Scientist: The target is a chitinase: PPPTPSQDITEIISSNLFDELLLHRNNVACPARGFYTYDAFVQAARNFIGFGTTGNTTDRKREVAAFLAQTSHETTGGWDTAPDGPYAWGYCFKAEVGNPDDMPSYCEPNVEWPCAPGKKYYGRGPIQISYNYNYGPCGVAIGENLLGDPDLVAANTVISFETALWFWMTPQPPKPSSHDVILGIWEPTPSDIAANRLPGYGVITNIINGGLECGHGPDKRVQSRIGFYLRYCQILDVSPGENLDCSDQRSFADGLLFNSM

The starting minibinder is: DDDMDDDDLMFLLIFLAFLKELNDDGLDYEDFRELLDFLSEYFPVDKDDILDIVNGDDGDGDFDPDEYFRAYRESYRHR

Computed backbone of the complex, before any changes:
């Protein structure tokens, strides 16, 4: 649905709130220091109609909180005793850590999205977009050659945010978009209900990395994603909603050939 | 391994790898000093021990953070 008149992402999140949420993103310990900016976030978000601008104020705040929490978990430099707590360190990294020469290629055989020679598709950007089959279609959607030049995702800040927003806004059946989930627009199928995949933040965790993190009881990674979300909901003054955990959800990846992102 | 919280150890190793990169590249000694100060303030290591590790005084080949990052990657990324 189109946003209402005067709806803009800056009505939900100011530069000051962005800095408060991502408190240590520019700490000297963070290799991404100086890379992630509010202006780039706003610019990228404006290219994704409906993100942070759909529904009432609660809906909009919840979506921004959920998006930034999941992407903060993917990029965090925080640990249990970190200054200001473990959930104040999102956006500390812009790419998977390690020597690129030693990285796996993250290249899977794919007729539609063949890997470019010598290129590796390891995690980059706020969602840590991975694999040729995500870089390829993401690139087409945002008008960039990401399959041929995956390093752009960690070099261009607007592109970096756009890859995360693309993943968030784009359904990949049987996975709904995270956007439709957090807004309450997504209707679980009978298969989803049987798998305990109910509307809420927990299904978004399942969309992002459920194959590793969901369905086996308590998981520290899931707790981290929830911890970021609760902190951000508190700062944005919005309730987190229901169904925050995925500990008893069957993964979307079960029985599929494709990996979660 | 069990002597330190796994999360604390993993992030210490990540930050040490970054400190070593700053040291080896010689790009910004102020960032190096600030990160060194940060590590000694928030982790149970002192600056001399950190400098020994980063400069290879415990053996150049002994500090290879990629082995730890590989295990971390397998824990946090589904294939």
């Amino acid at each position: 649905p189109p946003p209402t008149p005067s709806q803009d992402i800056t009505e939900i999140i100011s530069s000051n709130l962005f800095d408060e949420l991502l408190l240590h993103r520019n700490n000297v310990a963070c290799p991404a220091r100086g890379f992630y900016t509010y202006d780039a976030f706003v610019q990228a978000a404006r290219n994704f109609i409906g993100f942070g601008t759909t529904g009432n104020t609660t809906d909009r705040k919840r979506e921004v909180a959920a998006f930034l929490a999941q992407t903060s978990h993917e990029t965090t430099g925080g640990w249990d005793t970190a200054p200001d707590g473990p959930y104040a360190w999102g956006y500390c990294f812009k790419a998977e850590v390690g020597n690129p020469d030693d990285m796996p290629s993250y290249c899977e055989p794919n007729v539609e999205w063949p890997c470019a020679p010598g290129k590796k598709y390891y995690g980059r950007g706020p969602i840590q977009i991975s694999y040729n089959y995500n870089y390829g279609p993401c690139g087409v959607a945002i008008g960039e050659n990401l399959l041929g030049d995956p390093d752009l995702v960690a070099a261009n800040t607007v592109i970096s945010f756009e890859t995360a927003l693309w993943f968030w806004m784009t359904p990949q059946p049987p996975k709904p978009s995270s956007h439709d989930v957090i807004l309450g627009i997504w209707e679980p199928t009978p298969s989803d209900i049987a798998a305990n995949r109910l509307p809420g933040y927990g299904v978004i965790t399942n969309i992002i990395n459920g194959g590793l993190e969901c369905g086996h009881g308590p998981d520290k990674r899931v707790q981290s994603r929830i911890g970021f979300y609760l902190r951000y909901c508190q700062i944005l003054d919005v309730s987190p909603g229901e169904n925050l955990d995925c500990s008893d959800q069957r993964s979307f990846a079960d029985g599929l050939l494709f990996n979660s992102m | 391994d069990d002597d330190m919280d796994d999360d604390d150890l993993m992030f210490l190793l990540i930050f040490l790898a970054f400190l070593k990169e700053l040291n080896d590249d010689g790009l910004d000694y102020e960032d190096f000093r600030e990160l060194l100060d940060f590590l000694s303030e928030y982790f149970p290591v002192d600056k001399d021990d950190i400098l020994d590790i980063v400069n290879g005084d415990d053996g150049d080949g002994d500090f290879d953070p990629d082995e730890y990052f590989r295990a971390y990657r397998e824990s946090y990324r589904h294939r």

Where do they meet?

Colleague: The binder's first two helices cover the target's loops around Ala29 and Trp79, while its fourth helix and tail reach toward Val97 and Gln128. All structures and binding outcomes here are computed, not measured.

Scientist: Should I prioritize F18M?

Colleague: No, predicted binding falls. In the first helix, Phe18 rests against the target's Ala29 and Pro31. With methionine, the binder cannot be placed reliably. A flat ring may suit that patch better than a flexible chain.

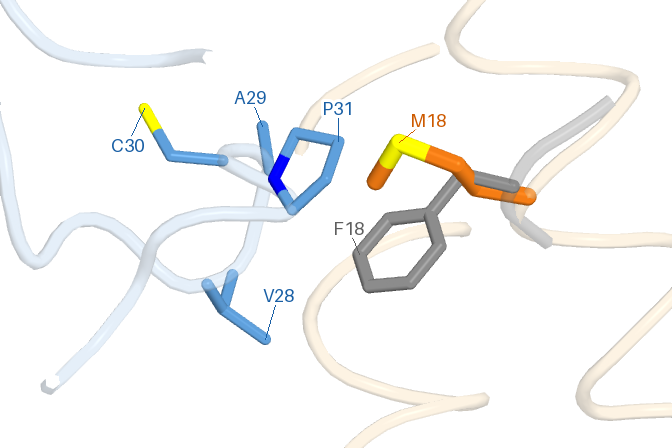
F18M near the target's Ala29 and Pro31, with the old side chain gray, the new orange and target residues blue. Throughout, dashed lines are the polar contacts of just the one model drawn; the text goes by what most predictions agree on, which may be fewer bonds.

Scientist: How does D8M/R73F look for binding?

Colleague: Poor; modelled binding deteriorates. Asp8, in the first helix, touches the target's Trp79. Arg73, in the fourth, forms a salt bridge with the target's Glu96 and a hydrogen bond to Val97's backbone. Phenylalanine can do neither, but the new pose is uncertain and either change could be responsible.

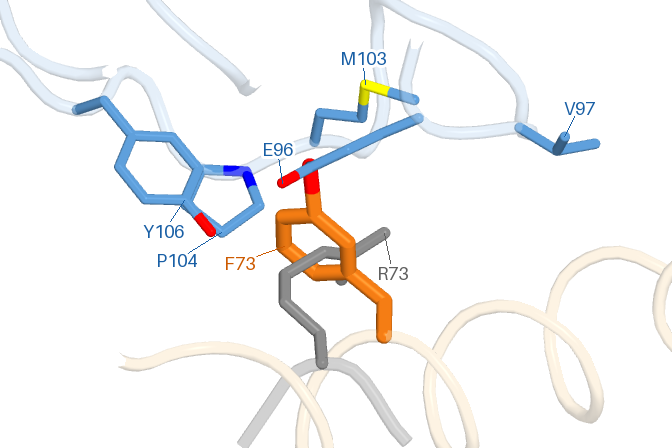
R73F near the target's Glu96 and Val97.

Scientist: Could F43L give a tighter hold?

Colleague: No, a far looser one is predicted, with no dependable pose. Phe43, in the loop after the second helix, lies against the target's Trp79. Leucine is also hydrophobic, so the aromatic ring's shape probably matters.

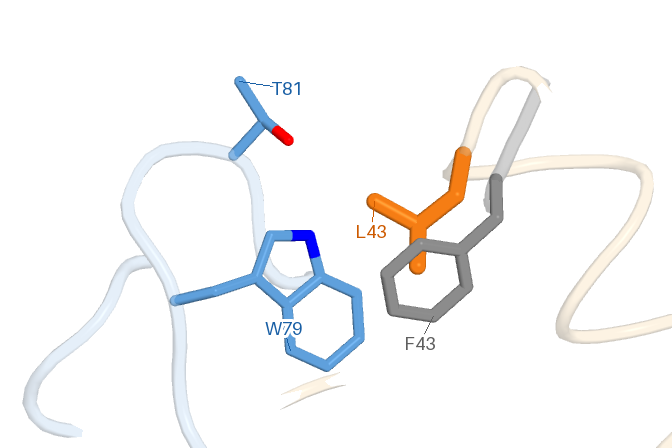
F43L near the target's Trp79 and Thr81.

Scientist: Does F18H/F69M do anything to binding?

Colleague: Not really, it's predicted to be neutral, so the starting design stays. His18 keeps phenylalanine's contacts and adds a hydrogen bond to the target's Val28 backbone. In the fourth helix, Met69 keeps the target's Val97 but loses Gly98. Gains and losses may cancel.

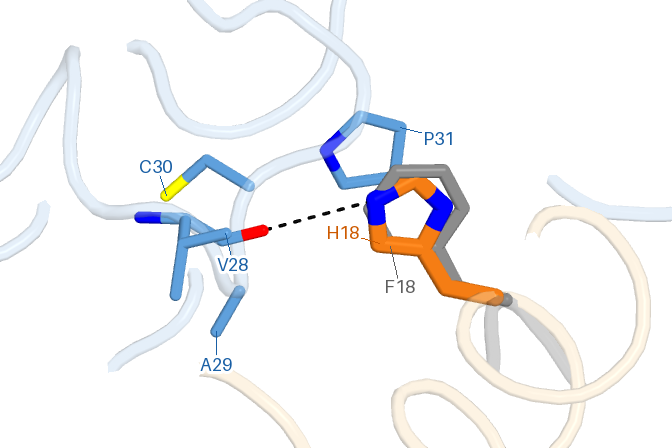
F18H near the target's Val28, Ala29 and Pro31.

Scientist: Is D7N worth prioritizing?

Colleague: Yes, predicted binding rises, making this the current lead. Asp7, in the first helix, pairs with the target's Lys220 but sits near its negatively charged Asp80. Neutral asparagine gives up the salt bridge and hydrogen-bonds to Asp80's backbone. That bond and the relieved repulsion apparently outweigh the loss.

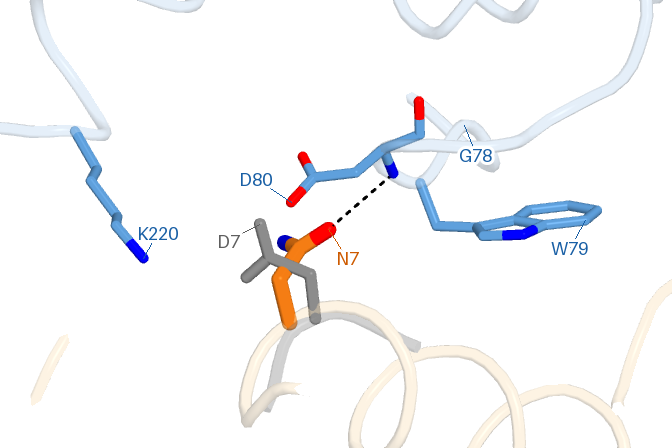
D7N near the target's Asp80 and Lys220.

Scientist: How does F43L/R79L look?

Colleague: Very poor; computed binding deteriorates sharply and the pose becomes unreliable. The binder's terminal Arg79 has a backbone hydrogen bond to the target's Tyr133 beforehand. Losing Phe43's ring against the target's Trp79 is costly alone, so this says little about Leu79.

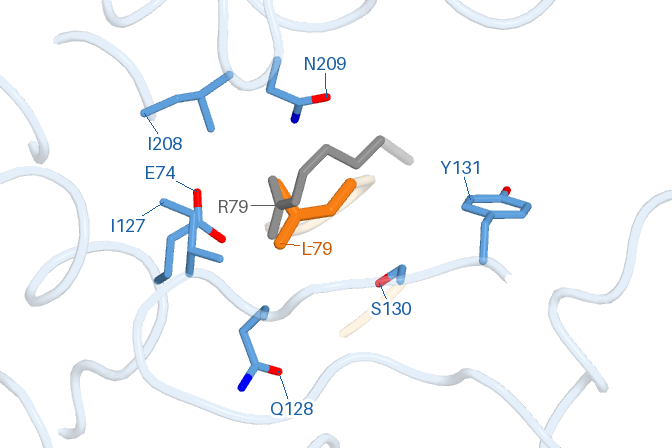
R79L near the target's Gln128, Tyr131 and Asn209.

Scientist: Could Y76D/R79N tighten the hold?

Colleague: No, the predicted hold stays similar, and neither is kept. Late in the fourth helix, Tyr76 leans on the target's Arg221, which aspartate only grazes. Position 79's backbone hydrogen bond moves from the target's Tyr133 to Asn209, suggesting an adaptable tail.

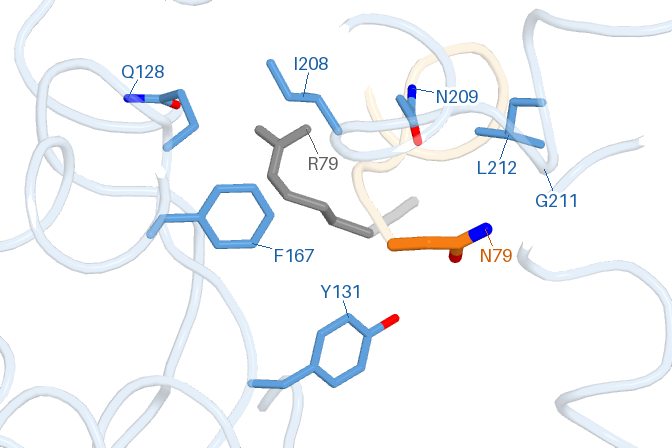
R79N near the target's Ile208 and Asn209.

Scientist: Does E34R/R73Q affect binding?

Colleague: Yes, it greatly weakens predicted binding, leaving no trustworthy pose. Glu34, in the second helix, touches the target's Val28; arginine there might be repelled by the target's Arg33. Gln73 lacks the charge to pair with the target's Glu96. Either could hurt.

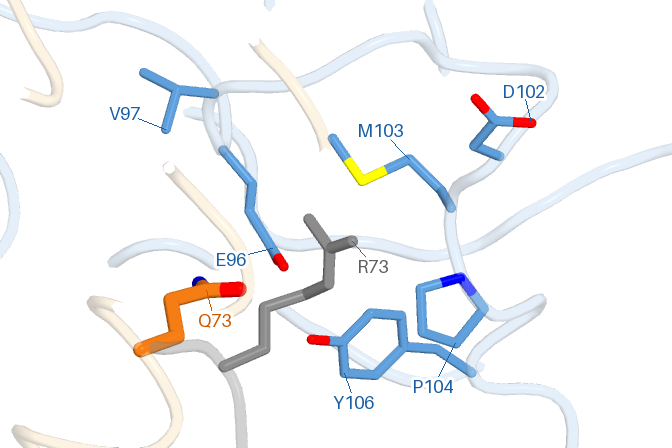
R73Q near the target's Glu96 and Val97, with the variant laid onto the earlier pose.

Scientist: Should I prioritize L12F/F18H?

Colleague: Yes, modelled binding rises, and both enter the current lead. In the first helix, neither residue at 12 steadily touches the target, while His18 keeps a ring against the target's Ala29 and Pro31. The contacts don't explain the gain, and neither change is tested alone.

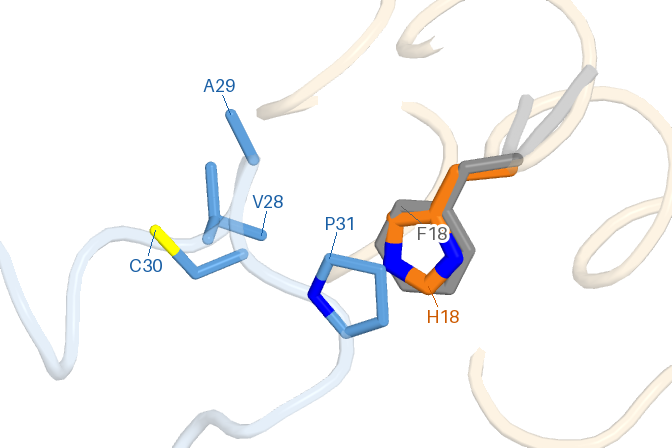
F18H near the target's Ala29 and Pro31.

Scientist: How does L35A/R79H look?

Colleague: Very poor; predicted binding drops steeply. Leu35, in the second helix, covers the target's Val28 and Ala29, whereas little alanine just brushes Val28. His79 loses the backbone hydrogen bond to the target's Asn209, and the binder's Asn7 lets go of Asp80. Several anchors seem to loosen together.

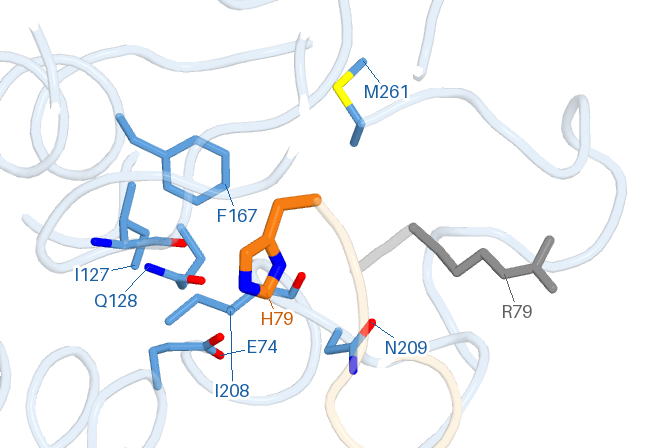
R79H near the target's Ile208 and Asn209, with the old binder laid onto the new pose.

Scientist: Could N7L/R77M give a tighter hold?

Colleague: No, a looser one is expected. Leu7 still touches the target's Trp79, but its side chain cannot hydrogen-bond to Asp80. In the tail, Arg77 only skims the target's Asn209 and Leu212, while methionine settles against Glu96. The lost bond is a plausible cause, though not isolated.

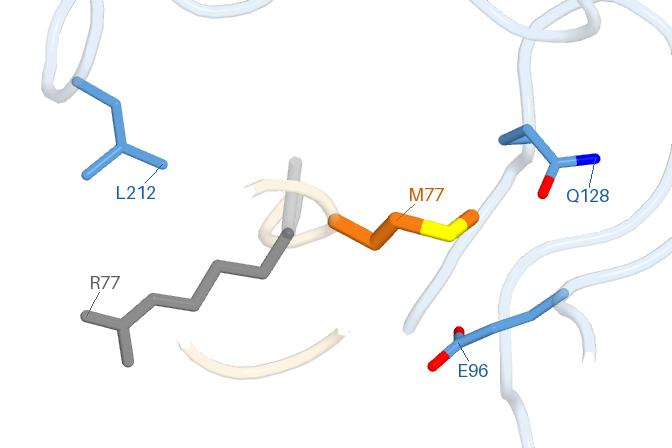
R77M near the target's Glu96, Gln128 and Leu212.

Scientist: Does F43E/R77S do anything?

Colleague: Yes, computed binding weakens greatly, and the pose is doubtful. Glutamate puts a charge where Phe43's ring meets the target's Trp79. Since Arg77 makes little contact in the current lead, I suspect the missing ring more than the serine.

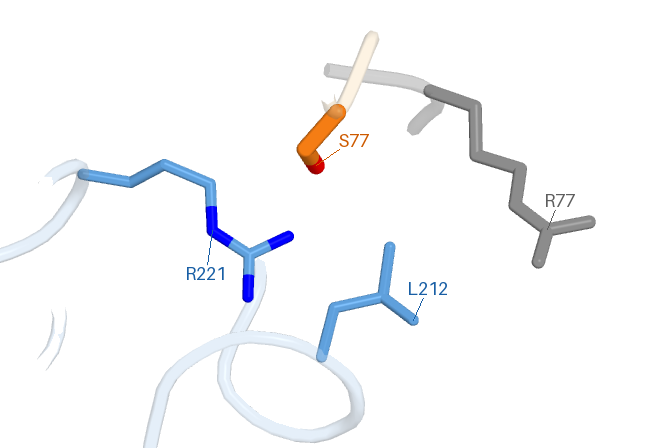
R77S near the target's Leu212 and Arg221, with the variant laid onto the earlier pose.

Scientist: Would you prioritize F69Q/R77Q?

Colleague: Yes, predicted binding rises, and this becomes the current lead. Gln69 keeps phenylalanine's contacts with the target's Val97 and Gly98. Unlike the loosely placed arginine, Gln77 hydrogen-bonds to the target's Gln128 and the backbones of its Glu74 and Val97, as suits an amide that both donates and accepts. The binder's Tyr72 also gains a bond to the target's Thr76 backbone. Both changes may contribute.

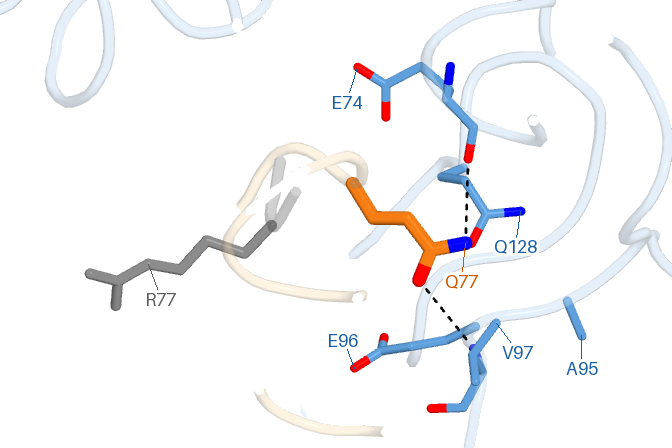
R77Q near the target's Glu74, Val97 and Gln128, with the old binder laid onto the new pose.

Scientist: How does F38H/E74D look?

Colleague: Very poor; modelled binding deteriorates badly. Phe38, in the second helix, nestles among the target's Asn27, Ala29, Trp79 and Trp89; smaller, more polar histidine touches only Val28. The fourth helix's Glu74 loses merely a glancing contact with the target's Arg221, so position 38 is the likelier cause.

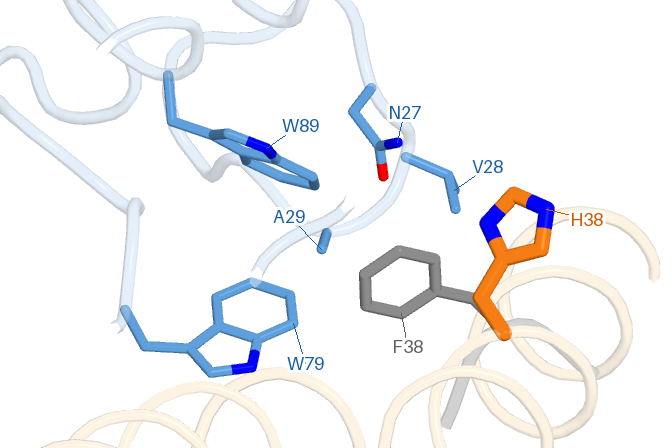
F38H near the target's Ala29, Trp79 and Trp89.

Scientist: Could R73Y tighten the hold?

Colleague: No, the predicted hold is far looser. Tyrosine still touches the target's Glu96, but loses the salt bridge and trades the hydrogen bond to Val97's backbone for one to Ala95's. This single change suggests that arginine's charge and reach matter, consistent with the phenylalanine and glutamine rounds.

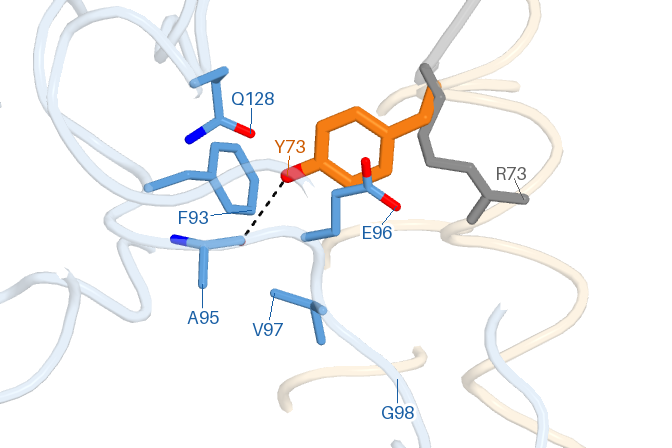
R73Y near the target's Ala95, Glu96 and Val97.

Scientist: Does Y72A/R79Y affect binding?

Colleague: Yes, it's predicted to weaken it greatly. Tyr72, in the fourth helix, bonds to the target's Thr76 and rests on Phe93 and Val97; alanine is too short to keep those contacts. Tyr79 touches the target's Asn209 without the backbone hydrogen bond, and the binder's Gln77 loses bonds too. The blame can't be divided.

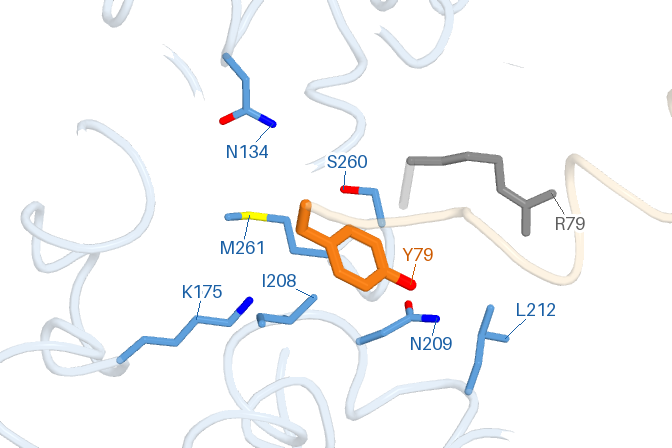
R79Y near the target's Ile208 and Asn209, with the old binder laid onto the new pose.

Scientist: Should I prioritize Q69F?

Colleague: No, predicted binding falls. Restoring phenylalanine keeps the same neighbors, the target's Val97 and Gly98, so the contacts don't explain it. It does show that glutamine is favored here in its own right.

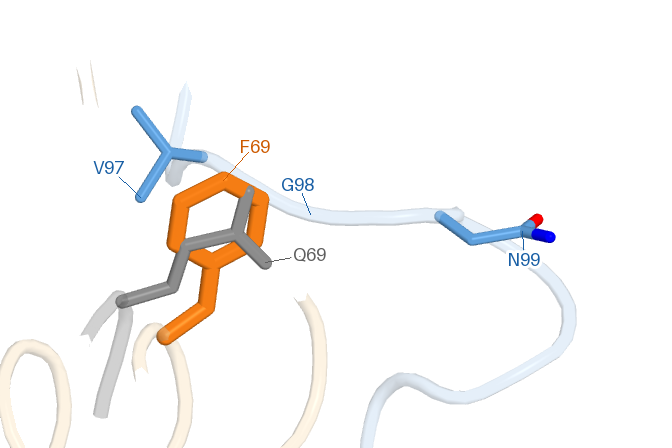
Q69F near the target's Val97 and Gly98.

Scientist: How does F11V/E34Y look?

Colleague: Very poor; computed binding drops sharply and the binder shifts. Phe11, in the first helix, spans the target's Gly77, Gly78 and Trp79; valine reaches only Trp79. Tyr34 gains a hydrogen bond to the target's Asn27 but forfeits glutamate's salt bridge with Arg33. Both losses may count.

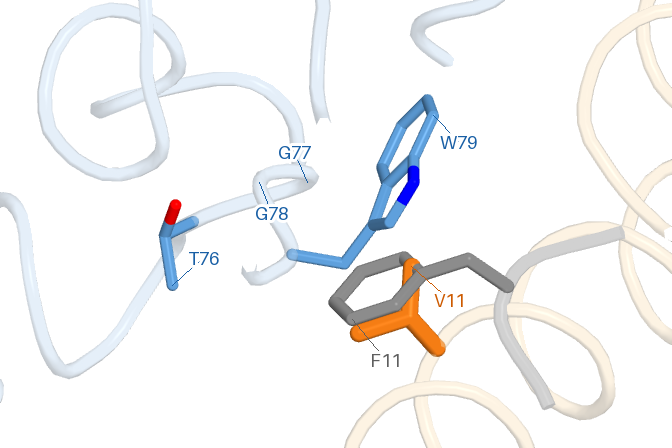
F11V near the target's Gly77, Gly78 and Trp79.

Scientist: Which design comes out best?

Colleague: The one carrying D7N/L12F/F18H/F69Q/R77Q, predicted to bind far better than the start, with a confidently modelled interface: DDDMDDNDLMFFLIFLAHLKELNDDGLDYEDFRELLDFLSEYFPVDKDDILDIVNGDDGDGDFDPDEYQRAYRESYQHR

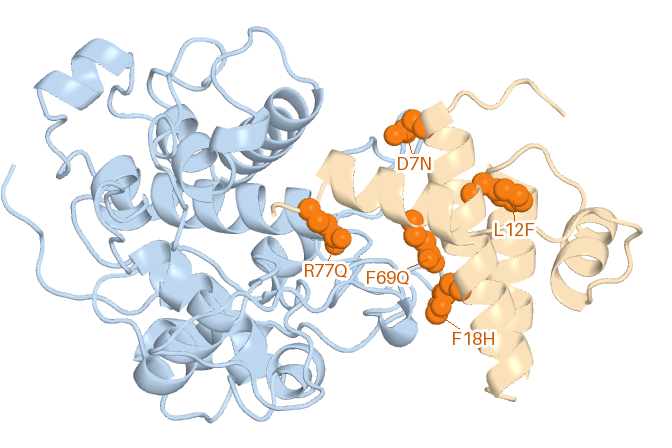
The final complex, with the target pale blue, the binder pale orange and side chains differing from the start as orange spheres.

Scientist: So what does this target want?

Colleague: The predictions favor aromatic rings around the target's Trp79, most clearly the binder's Phe43 and probably Phe11 and Phe38. Near the target's Ala29 and Pro31, they favor Leu35's bulk and a ring at 18. Polar groups need partners: neutral Asn7 by the target's Asp80, Arg73 by its Glu96, and probably Glu34 by its Arg33 and Gln77 by its Gln128. Around the target's Val97, Gln69 is preferred to phenylalanine, and Tyr72 seems worth keeping.

They argue against shrinking the interface's phenylalanines, placing a negative charge at 7, or removing the positive charge at 73. Preferences drawn only from paired changes remain the least certain.